The target is a DNA polymerase beta domain protein region from Cyanophyceae.

Target sequence: MNLEEKRAIVKITTQKLKEYLQDLYQDNLDRVILFGSQARGDAKFYSDIDVAIVLKNDFDFDAEIEKTSQFVADLCLDYDVLINRLFMSTGYYHTHQSALTRNLQQEGILL

Starting antibody Fv, numbered sequentially along each chain: VH: EVQLLESGGGLVQPGGSLRLSCAASGFTFSSYDMSWVRQAPGKGLEWVSAISSNGGSTYYADSVKGRFTISRDNSKNTLYLQMNSLRAEDTAVYYCAKLQSPNDYWGQGTLVTVSS VL: DIQMTQSPSSLSASVGDRVTITCRASQSNYRFVNWYQQKPGKAPKLLIYADSLLKSGVPSRFSGSGSGTDFTLTISSLQPEDFATYYCQQSGSGGRRTFGQGTKVEIK

Here is the predicted structure of the unmutated complex.
């Protein structure tokens, strides 16, 4: 497997993850944002896939991780990828001023 | 070169037991989940069982659950399938497989025949 | 558990024909479909993975498409070496796999 094949896998797996999240969260899903090295275009072969999941309603982080864990684990194992999930609220995304939220807004790729 | 070599197939009577082995080489065996897939003569492919890379989780098709046990020995690069209470419908070629796309690998299979 | 239903179960076609094999999942689980080719006496060979990605070394006449519950393998111009049985396969939770029943392609 080469880097071009890895990039294709990253692209199609993140698209499938978006579809899964849309079904799981319905109207509660605000947006899904690819960020980090994959979004900047400087990912290495073993780079993680960093995904921000923005929800409209308040949430318990541990509950949302658990709810999505089996799907993400299956995807990661089947296609040899590592996916990091970062949950935040719509309010936090728009109003909180941090390096993270600036990077999401400046470098992130809306999925 | 990746190689998966199954052994331990043969003729066994209904209700009998058989243990299949799969010797792996050419990749880091302990890093990957492993699977057994079978194919009855003239029939399609049927997934049988899978085991996680560290052996901590095992999974079975309903048709074999309670009768078959998958295991692995990472120090010997070997995958196993213990088959108990064998039935005529278990007659098949059994493949050892690493099912991780796009780099899947399959052995050539070992024939298990369950017949009185 | 997801059931995968392939259609047709067999077909005959001439060299150069476009061949289409379909696979329907009993429900969507947002998992990928792979396509395998198997020749008599041989282990299956992966052709298409993640619904539509062509495995390296597989001829470009093979393509995969579909989403949700309906998936298609297409051979754009059938060649004599494409005589084989083709299987769709969908992944499930915890390493589970479900195969379609297979489609035998015979060359006229």
């Amino acid at each position: 497997m080469n880097l071009e094949e890895k990039r294709a896998i990253v692209k199609i797996t993140t698209q499938k993850l978006k579809e899964y999240l849309q079904d799981l969260y319905q109207d509660n899903l605000d947006r899904v944002i690819l960020f980090g090295s994959q979004a900047r275009g400087d990912a290495k072969f073993y780079s993680d896939i960093d995904v921000a999941i923005v929800l409209k309603n308040d949430f318990d982080f541990d509950a949302e991780i658990e709810k999505t864990s089996q799907f993400v684990a299956d995807l990661c194992l089947d296609y040899d990828v590592l996916i990091n999930r970062l949950f935040m609220s719509t309010g936090y995304y728009h109003t909180h001023q941090s390096a993270l939220t600036r990077n999401l807004q400046q470098e992130g790729i809306l999925l | 070169e990746v190689q998966l070599l199954e052994s331990g197939g043969g003729l066994v009577q209904p209700g009998g037991s058989l243990r299949l082995s799969c010797a792996a080489s050419g990749f880091t065996f302990s890093s990957y989940d492993m699977s057994w897939v079978r194919q009855a003569p003239g029939k399609g492919l049927e997934w049988v069982s899978a085991i996680s890379s560290n052996g901590g989780s095992t999974y079975y098709a309903d048709s074999v659950k309670g009768r078959f046990t998958i295991s692995r020995d990472n120090s010997k690069n070997t995958l196993y399938l213990q088959m108990n209470s064998l039935r005529a419908e278990d007659t098949a070629v059994y493949y050892c497989a690493k099912l991780q796309s796009p780099n899947d690998y399959w052995g050539q299979g070992t024939l298990v025949t369950v017949s009185s | 558990d997801i059931q995968m239903t392939q259609s047709p179960s067999s077909l005959s076609a001439s060299v150069g024909d476009r061949v289409t094999i379909t696979c329907r999942a009993s429900q969507s689980n947002y998992r990928f479909v792979n396509w395998y080719q198997q020749k008599p006496g041989k282990a299956p060979k992966l052709l298409i993975y993640a619904d539509s990605l062509l495995k390296s070394g597989v001829p470009s006449r093979f393509s995969g498409s579909g989403s949700g519950t309906d998936f298609t393998l297409t051979i754009s111009s059938l060649q004599p070496e494409d005589f084989a049985t083709y299987y769709c396969q969908q992944s499930g939770s915890g390493g589970r796999r479900t195969f379609g029943q297979g489609t035998k392609v015979e060359i006229k």

Every structure and every effect on binding below is a computational judgment drawn from a model of the interface, not a measurement.

## Step 1: Heavy-chain 100 and light-chain 51

True or false: relative to the starting design, our first parent, heavy-chain Q100Y/light-chain D51R would favor binding. False; it is predicted to disfavor binding strongly.

In the parent, heavy-chain Q100 in CDR-H3 rests against target D80, and light-chain D51 in CDR-L2 forms a salt bridge with target K16. The variant cannot be placed reliably on the target. Arginine would put a positive charge beside K16, a plausible source of trouble, but the two changes cannot be judged separately. Neither is kept.

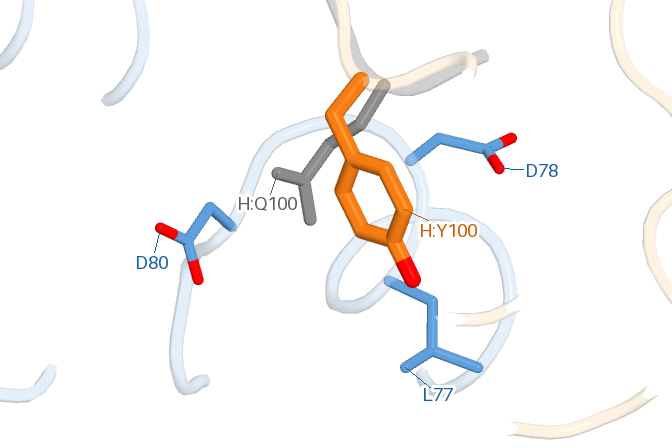
Heavy-chain Q100Y overlaid on the parent's pose, with the old side chain gray, the new one orange, and target L77, D78 and D80 blue. Each close-up shows one of several predicted models, with close polar atoms joined by dashes; the text counts only contacts that most of the models share.

## Step 2: Light-chain 51

Does light-chain D51E make the association less stable? Yes, the modelled association becomes much less stable, and D51 stays.

Glutamate preserves the salt bridge with target K16, but other contacts shift. Light-chain F32 loses its packing against target I12, T13 and K16, while light-chain R31 gains contacts with target K16, D74 and D78. The extra methylene may hold the charge pair together at the expense of the neighboring fit.

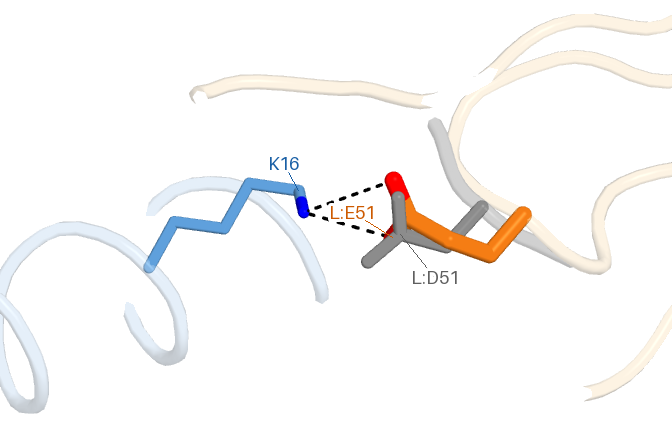
Light-chain D51E beside target K16.

## Step 3: Light-chain 32 and 34

Where does light-chain F32A/N34I stand relative to the parent? Behind it in predicted binding, so both changes are dropped.

In CDR-L1, F32 lies against target I12, T13, K16, L75 and Y79. Alanine reaches only target D78 and Y79, with a backbone hydrogen bond to D78. Light-chain N34 grazes target Y79, whereas isoleucine finds no consistent partner. Heavy-chain S101 also loses its contact with Y79. Removing the aromatic ring is a likely cost, though its share is not isolated.

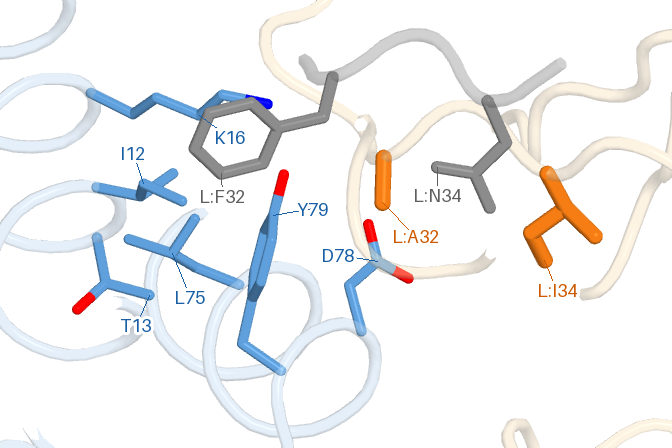
Light-chain F32A/N34I with target I12, T13, K16, L75, D78 and Y79.

## Step 4: Light-chain 49 and 97

Will the target be bound less tightly after light-chain Y49V/R97H? Yes, far less tightly by prediction, and the parent stands.

The binder's framework residue Y49 packs against target I9 and Y79, and R97 in CDR-L3 pairs with target D78. No dependable arrangement emerges for the variant. Valine has less reach than tyrosine, and histidine is shorter than arginine and mostly neutral, so either change could remove an anchor.

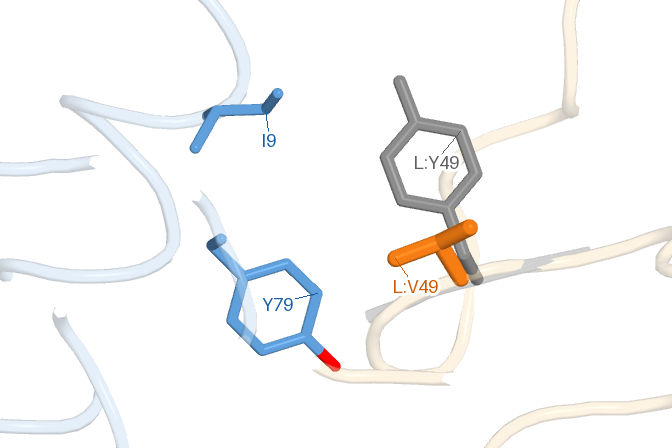
Light-chain Y49V overlaid on the parent's pose, near target I9 and Y79.

## Step 5: Light-chain 31

True or false: light-chain R31Y would favor binding. False; computed binding falls sharply, so R31 remains.

This CDR-L1 arginine leans on target F71 and forms a salt bridge with target D74. With tyrosine, the binder's position becomes uncertain. A ring could in principle pack against F71 but cannot supply a positive charge, which suggests that the pairing with D74 matters.

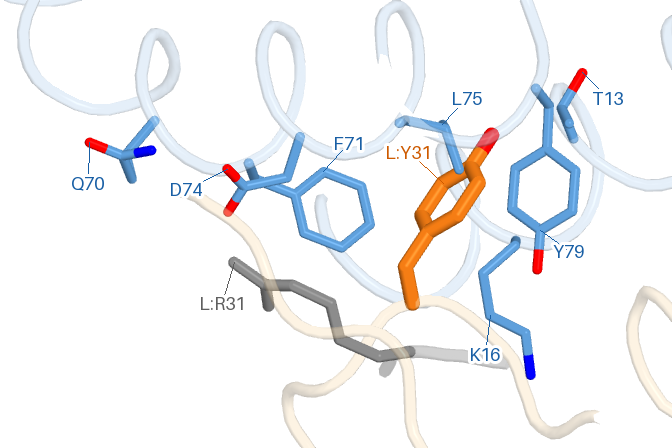
Light-chain R31Y overlaid on the parent's pose, among target residues including F71 and D74.

## Step 6: Light-chain 32

Does light-chain F32P destabilize the association? Yes, the complex is predicted to be less stable, and the change is discarded.

Proline keeps the contact with target Y79 but gives up those with I12, T13, K16 and L75. Its compact ring probably cannot span this largely nonpolar patch as phenylalanine does, and it may also constrain the CDR-L1 backbone.

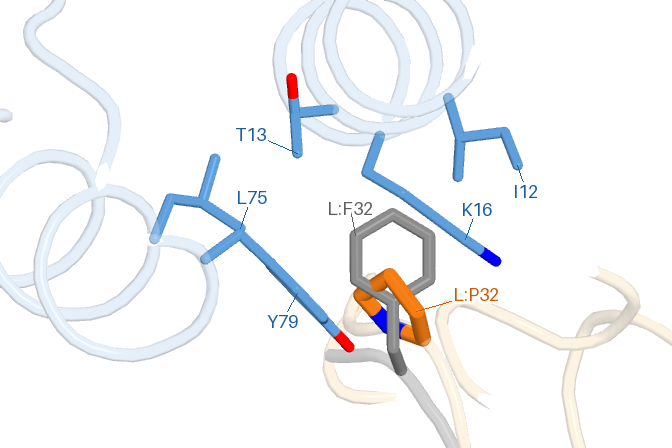
Light-chain F32P with target I12, T13, K16, L75 and Y79.

## Step 7: Heavy-chain 33 and 101

How does heavy-chain D33E/S101D compare with the parent? It falls far behind in modelled binding and is set aside.

D33 in CDR-H1 only brushes target L77. S101 in CDR-H3 makes a backbone-to-backbone hydrogen bond with target D78 and touches target Y79. The variant has no trustworthy placement. Aspartate would bring negative charge close to D78, so repulsion is plausible, although D33E may contribute too.

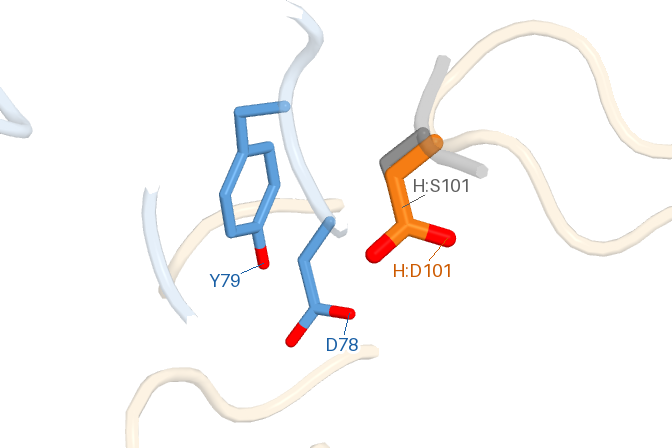
Heavy-chain S101D overlaid on the parent's pose, beside target D78 and Y79.

## Step 8: Light-chain 49 and 53

Will the target be held less tightly after light-chain Y49R/L53N? Yes, the expected hold is much weaker, and neither change is retained.

Light-chain Y49 covers target I9 and Y79, while L53 in CDR-L2 sits against target A8, I9 and I12. How the variant would dock is unresolved. A charged and a polar side chain seem poorly suited to this hydrophobic surface, but this step cannot divide the cost between them.

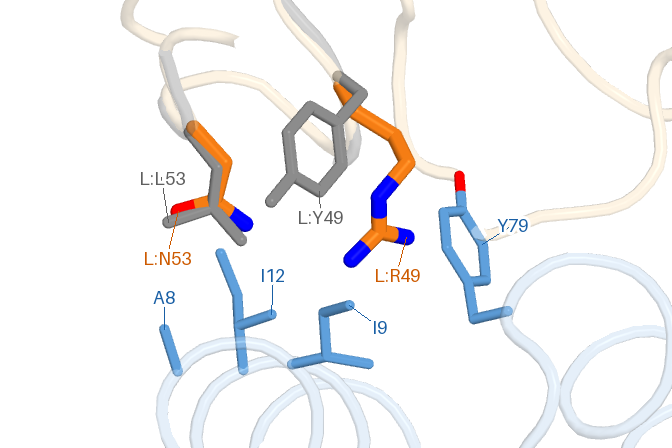
Light-chain Y49R/L53N overlaid on the parent's pose, with target A8, I9, I12 and Y79.

## Step 9: Light-chain 32

True or false: light-chain F32Y would favor binding. False; it is predicted to disfavor binding, so F32 stays.

Tyrosine keeps all of phenylalanine's packing partners and adds hydrogen bonds to the backbone and side chain of target T13. Light-chain R31 also gains packing against target D74. These contacts do not explain the decline. One possibility is that burying the hydroxyl costs more than its hydrogen bonds return.

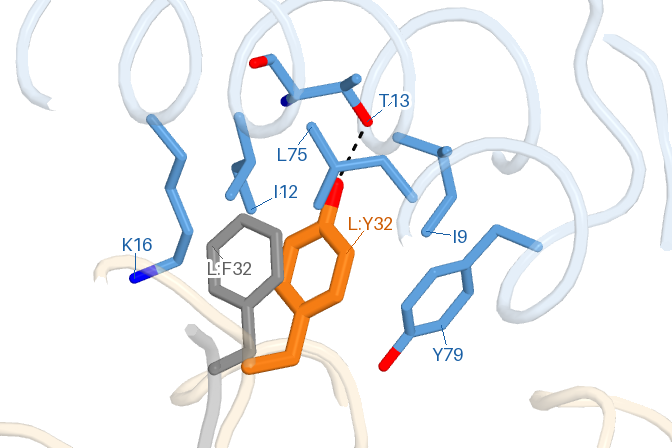
Light-chain F32Y with target I9, I12, T13, K16, L75 and Y79.

## Step 10: Light-chain 56

Does light-chain S56I make the association less stable? Yes, computed stability drops steeply, and the parent is unchanged.

S56 in CDR-L2 makes only glancing contact with target E5, yet the isoleucine variant has no well-defined binding position. A branched hydrophobic group may be unwelcome beside that charged residue, but so faint a contact does not account for so large an effect.

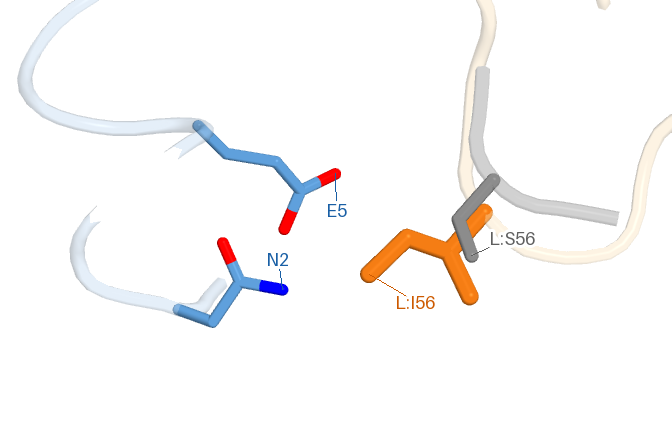
Light-chain S56I near target N2 and E5.

## Step 11: Light-chain 49

Where does light-chain Y49R alone stand relative to the parent? Far behind in predicted binding, so Y49 is retained.

The ring that meets target I9 and Y79 is gone, and the model cannot settle on a placement. Y49R is therefore damaging even without L53N. This nonpolar site appears to prefer an aromatic face to a flexible, charged side chain.

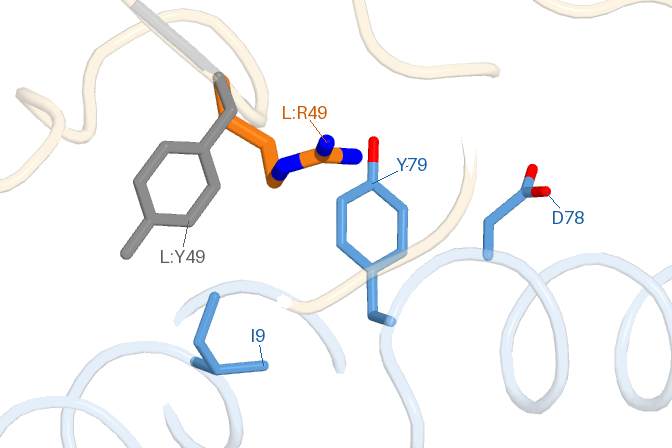
Light-chain Y49R with target I9, D78 and Y79.

## Step 12: Heavy-chain 100 and light-chain 30

Will the target be bound less tightly after heavy-chain Q100R/light-chain Y30W? No, it is predicted to be bound more tightly, and this variant becomes the parent.

Where glutamine simply touches target D80, arginine adds a salt bridge to it and a hydrogen bond to the backbone of target L77. In CDR-L1, tryptophan keeps tyrosine's packing against target E19, Y20, D23 and F71 and adds a hydrogen bond to D23. Light-chain N34 also gains a hydrogen bond to target Y79.

Both changes preserve existing contacts while offering a partner to an acidic side chain. Either or both could be responsible for the gain.

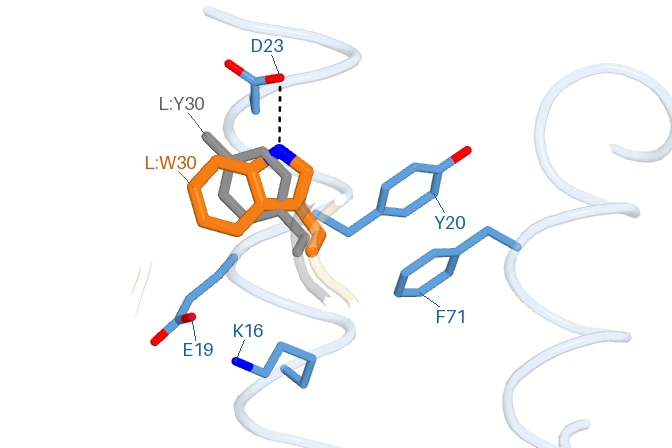
Light-chain Y30W with target K16, E19, Y20, D23 and F71.

## Step 13: Heavy-chain 33 and light-chain 32

True or false: relative to the new parent, heavy-chain D33E/light-chain F32Y would favor binding. False; modelled binding is much weaker, and both changes are dropped.

In the parent, heavy-chain D33 skims target L77 and light-chain F32 occupies the patch around target I12 and L75. The variant's contacts cannot be read reliably. F32Y alone is unfavorable in step 9, and the larger loss here could reflect D33E, the different parent, or their combination.

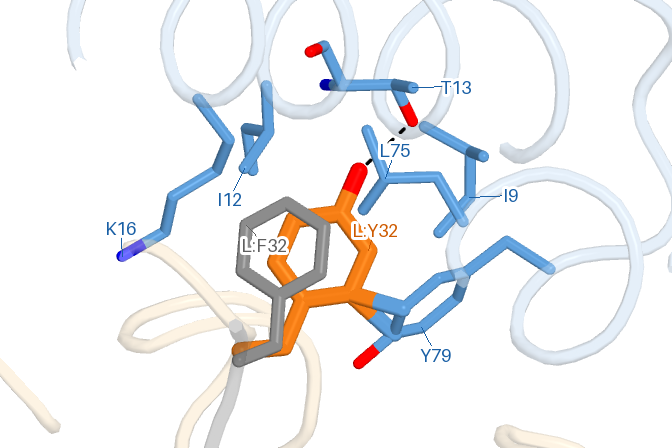
Light-chain F32Y among target I9, I12, T13, K16, L75 and Y79.

## Step 14: Light-chain 31 and 32

Does light-chain R31V/F32Y destabilize the association? Yes, greatly, according to the prediction, so the parent stays.

Valine cannot reproduce light-chain R31's salt bridge with target D74 and has less reach toward target F71. Tyrosine again adds a hydroxyl to the ring facing target I12 and L75. No convincing complex emerges. The result fits the earlier losses at each position without showing which dominates.

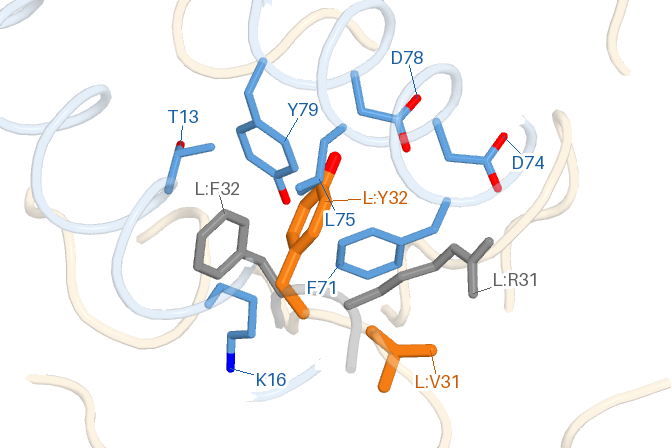
Light-chain R31V/F32Y overlaid on the parent's pose, with target residues including T13, F71, D74 and L75.

## Step 15: Heavy-chain 99 and light-chain 51

How does heavy-chain L99H/light-chain D51W compare with the parent? It trails far behind in expected binding and is not kept.

L99 in CDR-H3 has only marginal contact with target D78, while light-chain D51 pairs with target K16. The variant's orientation is uncertain. Tryptophan removes that charge pair and adds considerable bulk, a likely problem where even glutamate is poorly tolerated, though L99H may share the cost.

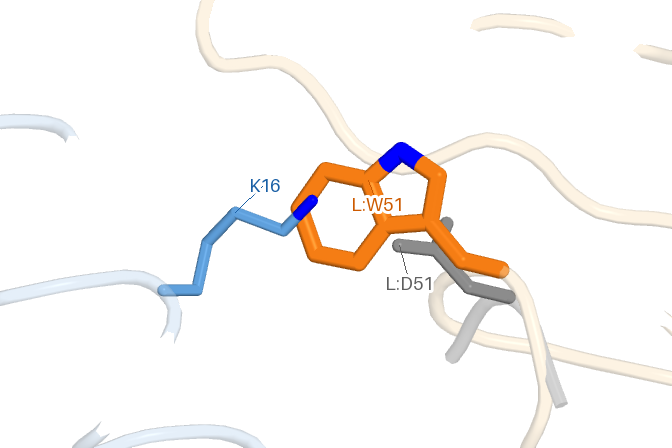
Light-chain D51W overlaid on the parent's pose, beside target K16.

## Step 16: Light-chain 94

Will the target be held less tightly after light-chain G94L? Yes, the computed hold is weaker, and the change is discarded.

G94 in CDR-L3 hydrogen-bonds through its backbone to target D74. Leucine preserves that bond, and light-chain S93 gains one to D74, so the contacts leave the decline unexplained. Leucine's side chain finds no partner, perhaps leaving hydrophobic bulk in polar surroundings.

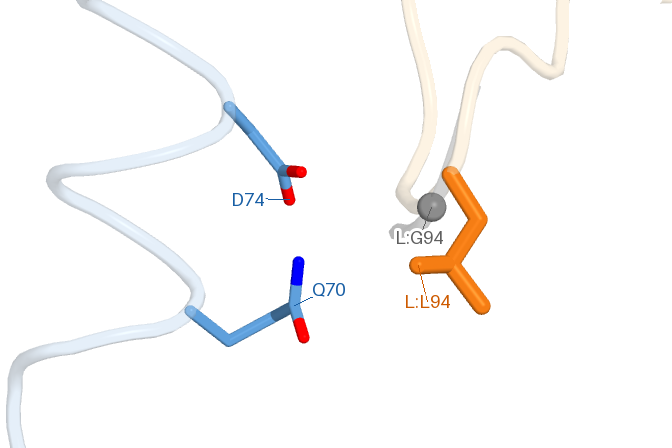
Light-chain G94L near target Q70 and D74.

## Step 17: Light-chain 94

True or false: light-chain G94H would favor binding. True; predicted binding improves, and the change is carried forward.

Histidine keeps the backbone hydrogen bond to target D74, and it both packs against and hydrogen-bonds to target Q70. Light-chain S91 loses a hydrogen bond to target D78, apparently an affordable trade. The contrast with leucine suggests that the benefit comes from a polar ring able to engage Q70, rather than from size alone.

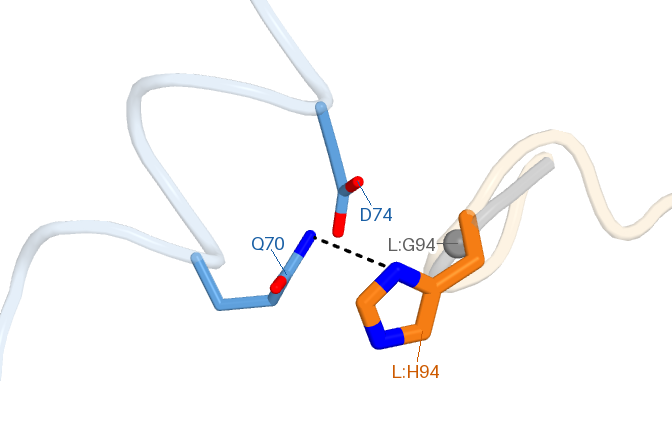
Light-chain G94H near target Q70 and D74.

## What the predictions favor

The best design overall carries heavy-chain Q100R and light-chain Y30W/G94H. It is predicted to bind better than the starting design, with moderate confidence in its modelled interface.

Its sequence: VH: EVQLLESGGGLVQPGGSLRLSCAASGFTFSSYDMSWVRQAPGKGLEWVSAISSNGGSTYYADSVKGRFTISRDNSKNTLYLQMNSLRAEDTAVYYCAKLRSPNDYWGQGTLVTVSS VL: DIQMTQSPSSLSASVGDRVTITCRASQSNWRFVNWYQQKPGKAPKLLIYADSLLKSGVPSRFSGSGSGTDFTLTISSLQPEDFATYYCQQSGSHGRRTFGQGTKVEIK

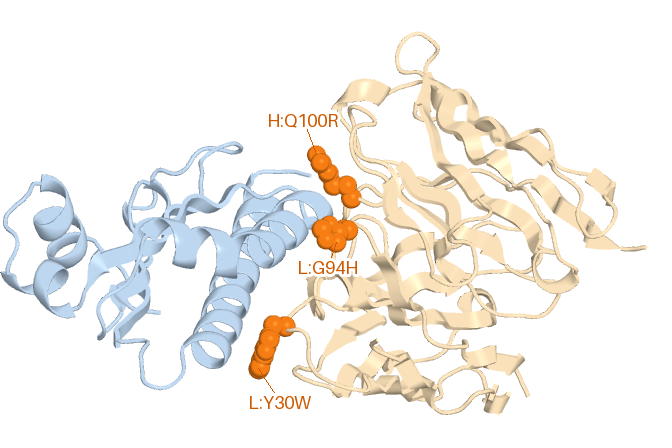
The whole final complex, with the target pale blue, the binder pale orange, and side chains that differ from the start as orange spheres.

The predictions favor a binder that matches the target's charges. Arginines at light-chain 31, light-chain 97 and heavy-chain 100 meet target D74, D78 and D80, respectively. Target K16 is best served, among the residues tried, by a short aspartate at light-chain 51.

They also favor nonpolar cover over target I9, I12, L75 and Y79, supplied by light-chain F32, Y49 and L53. Rings that both pack and hydrogen-bond suit the nearby polar sites: light-chain H94 at target Q70, and light-chain W30 at target D23, though W30 is tested only alongside heavy-chain R100.

Avoid shrinking or hydroxylating light-chain F32, putting arginine in place of light-chain Y49, lengthening light-chain D51, or removing the charge of light-chain R31. Aliphatic bulk at light-chain 56 or 94 also fares poorly, and an acid at heavy-chain 101, whose backbone bonds to target D78, is suspect.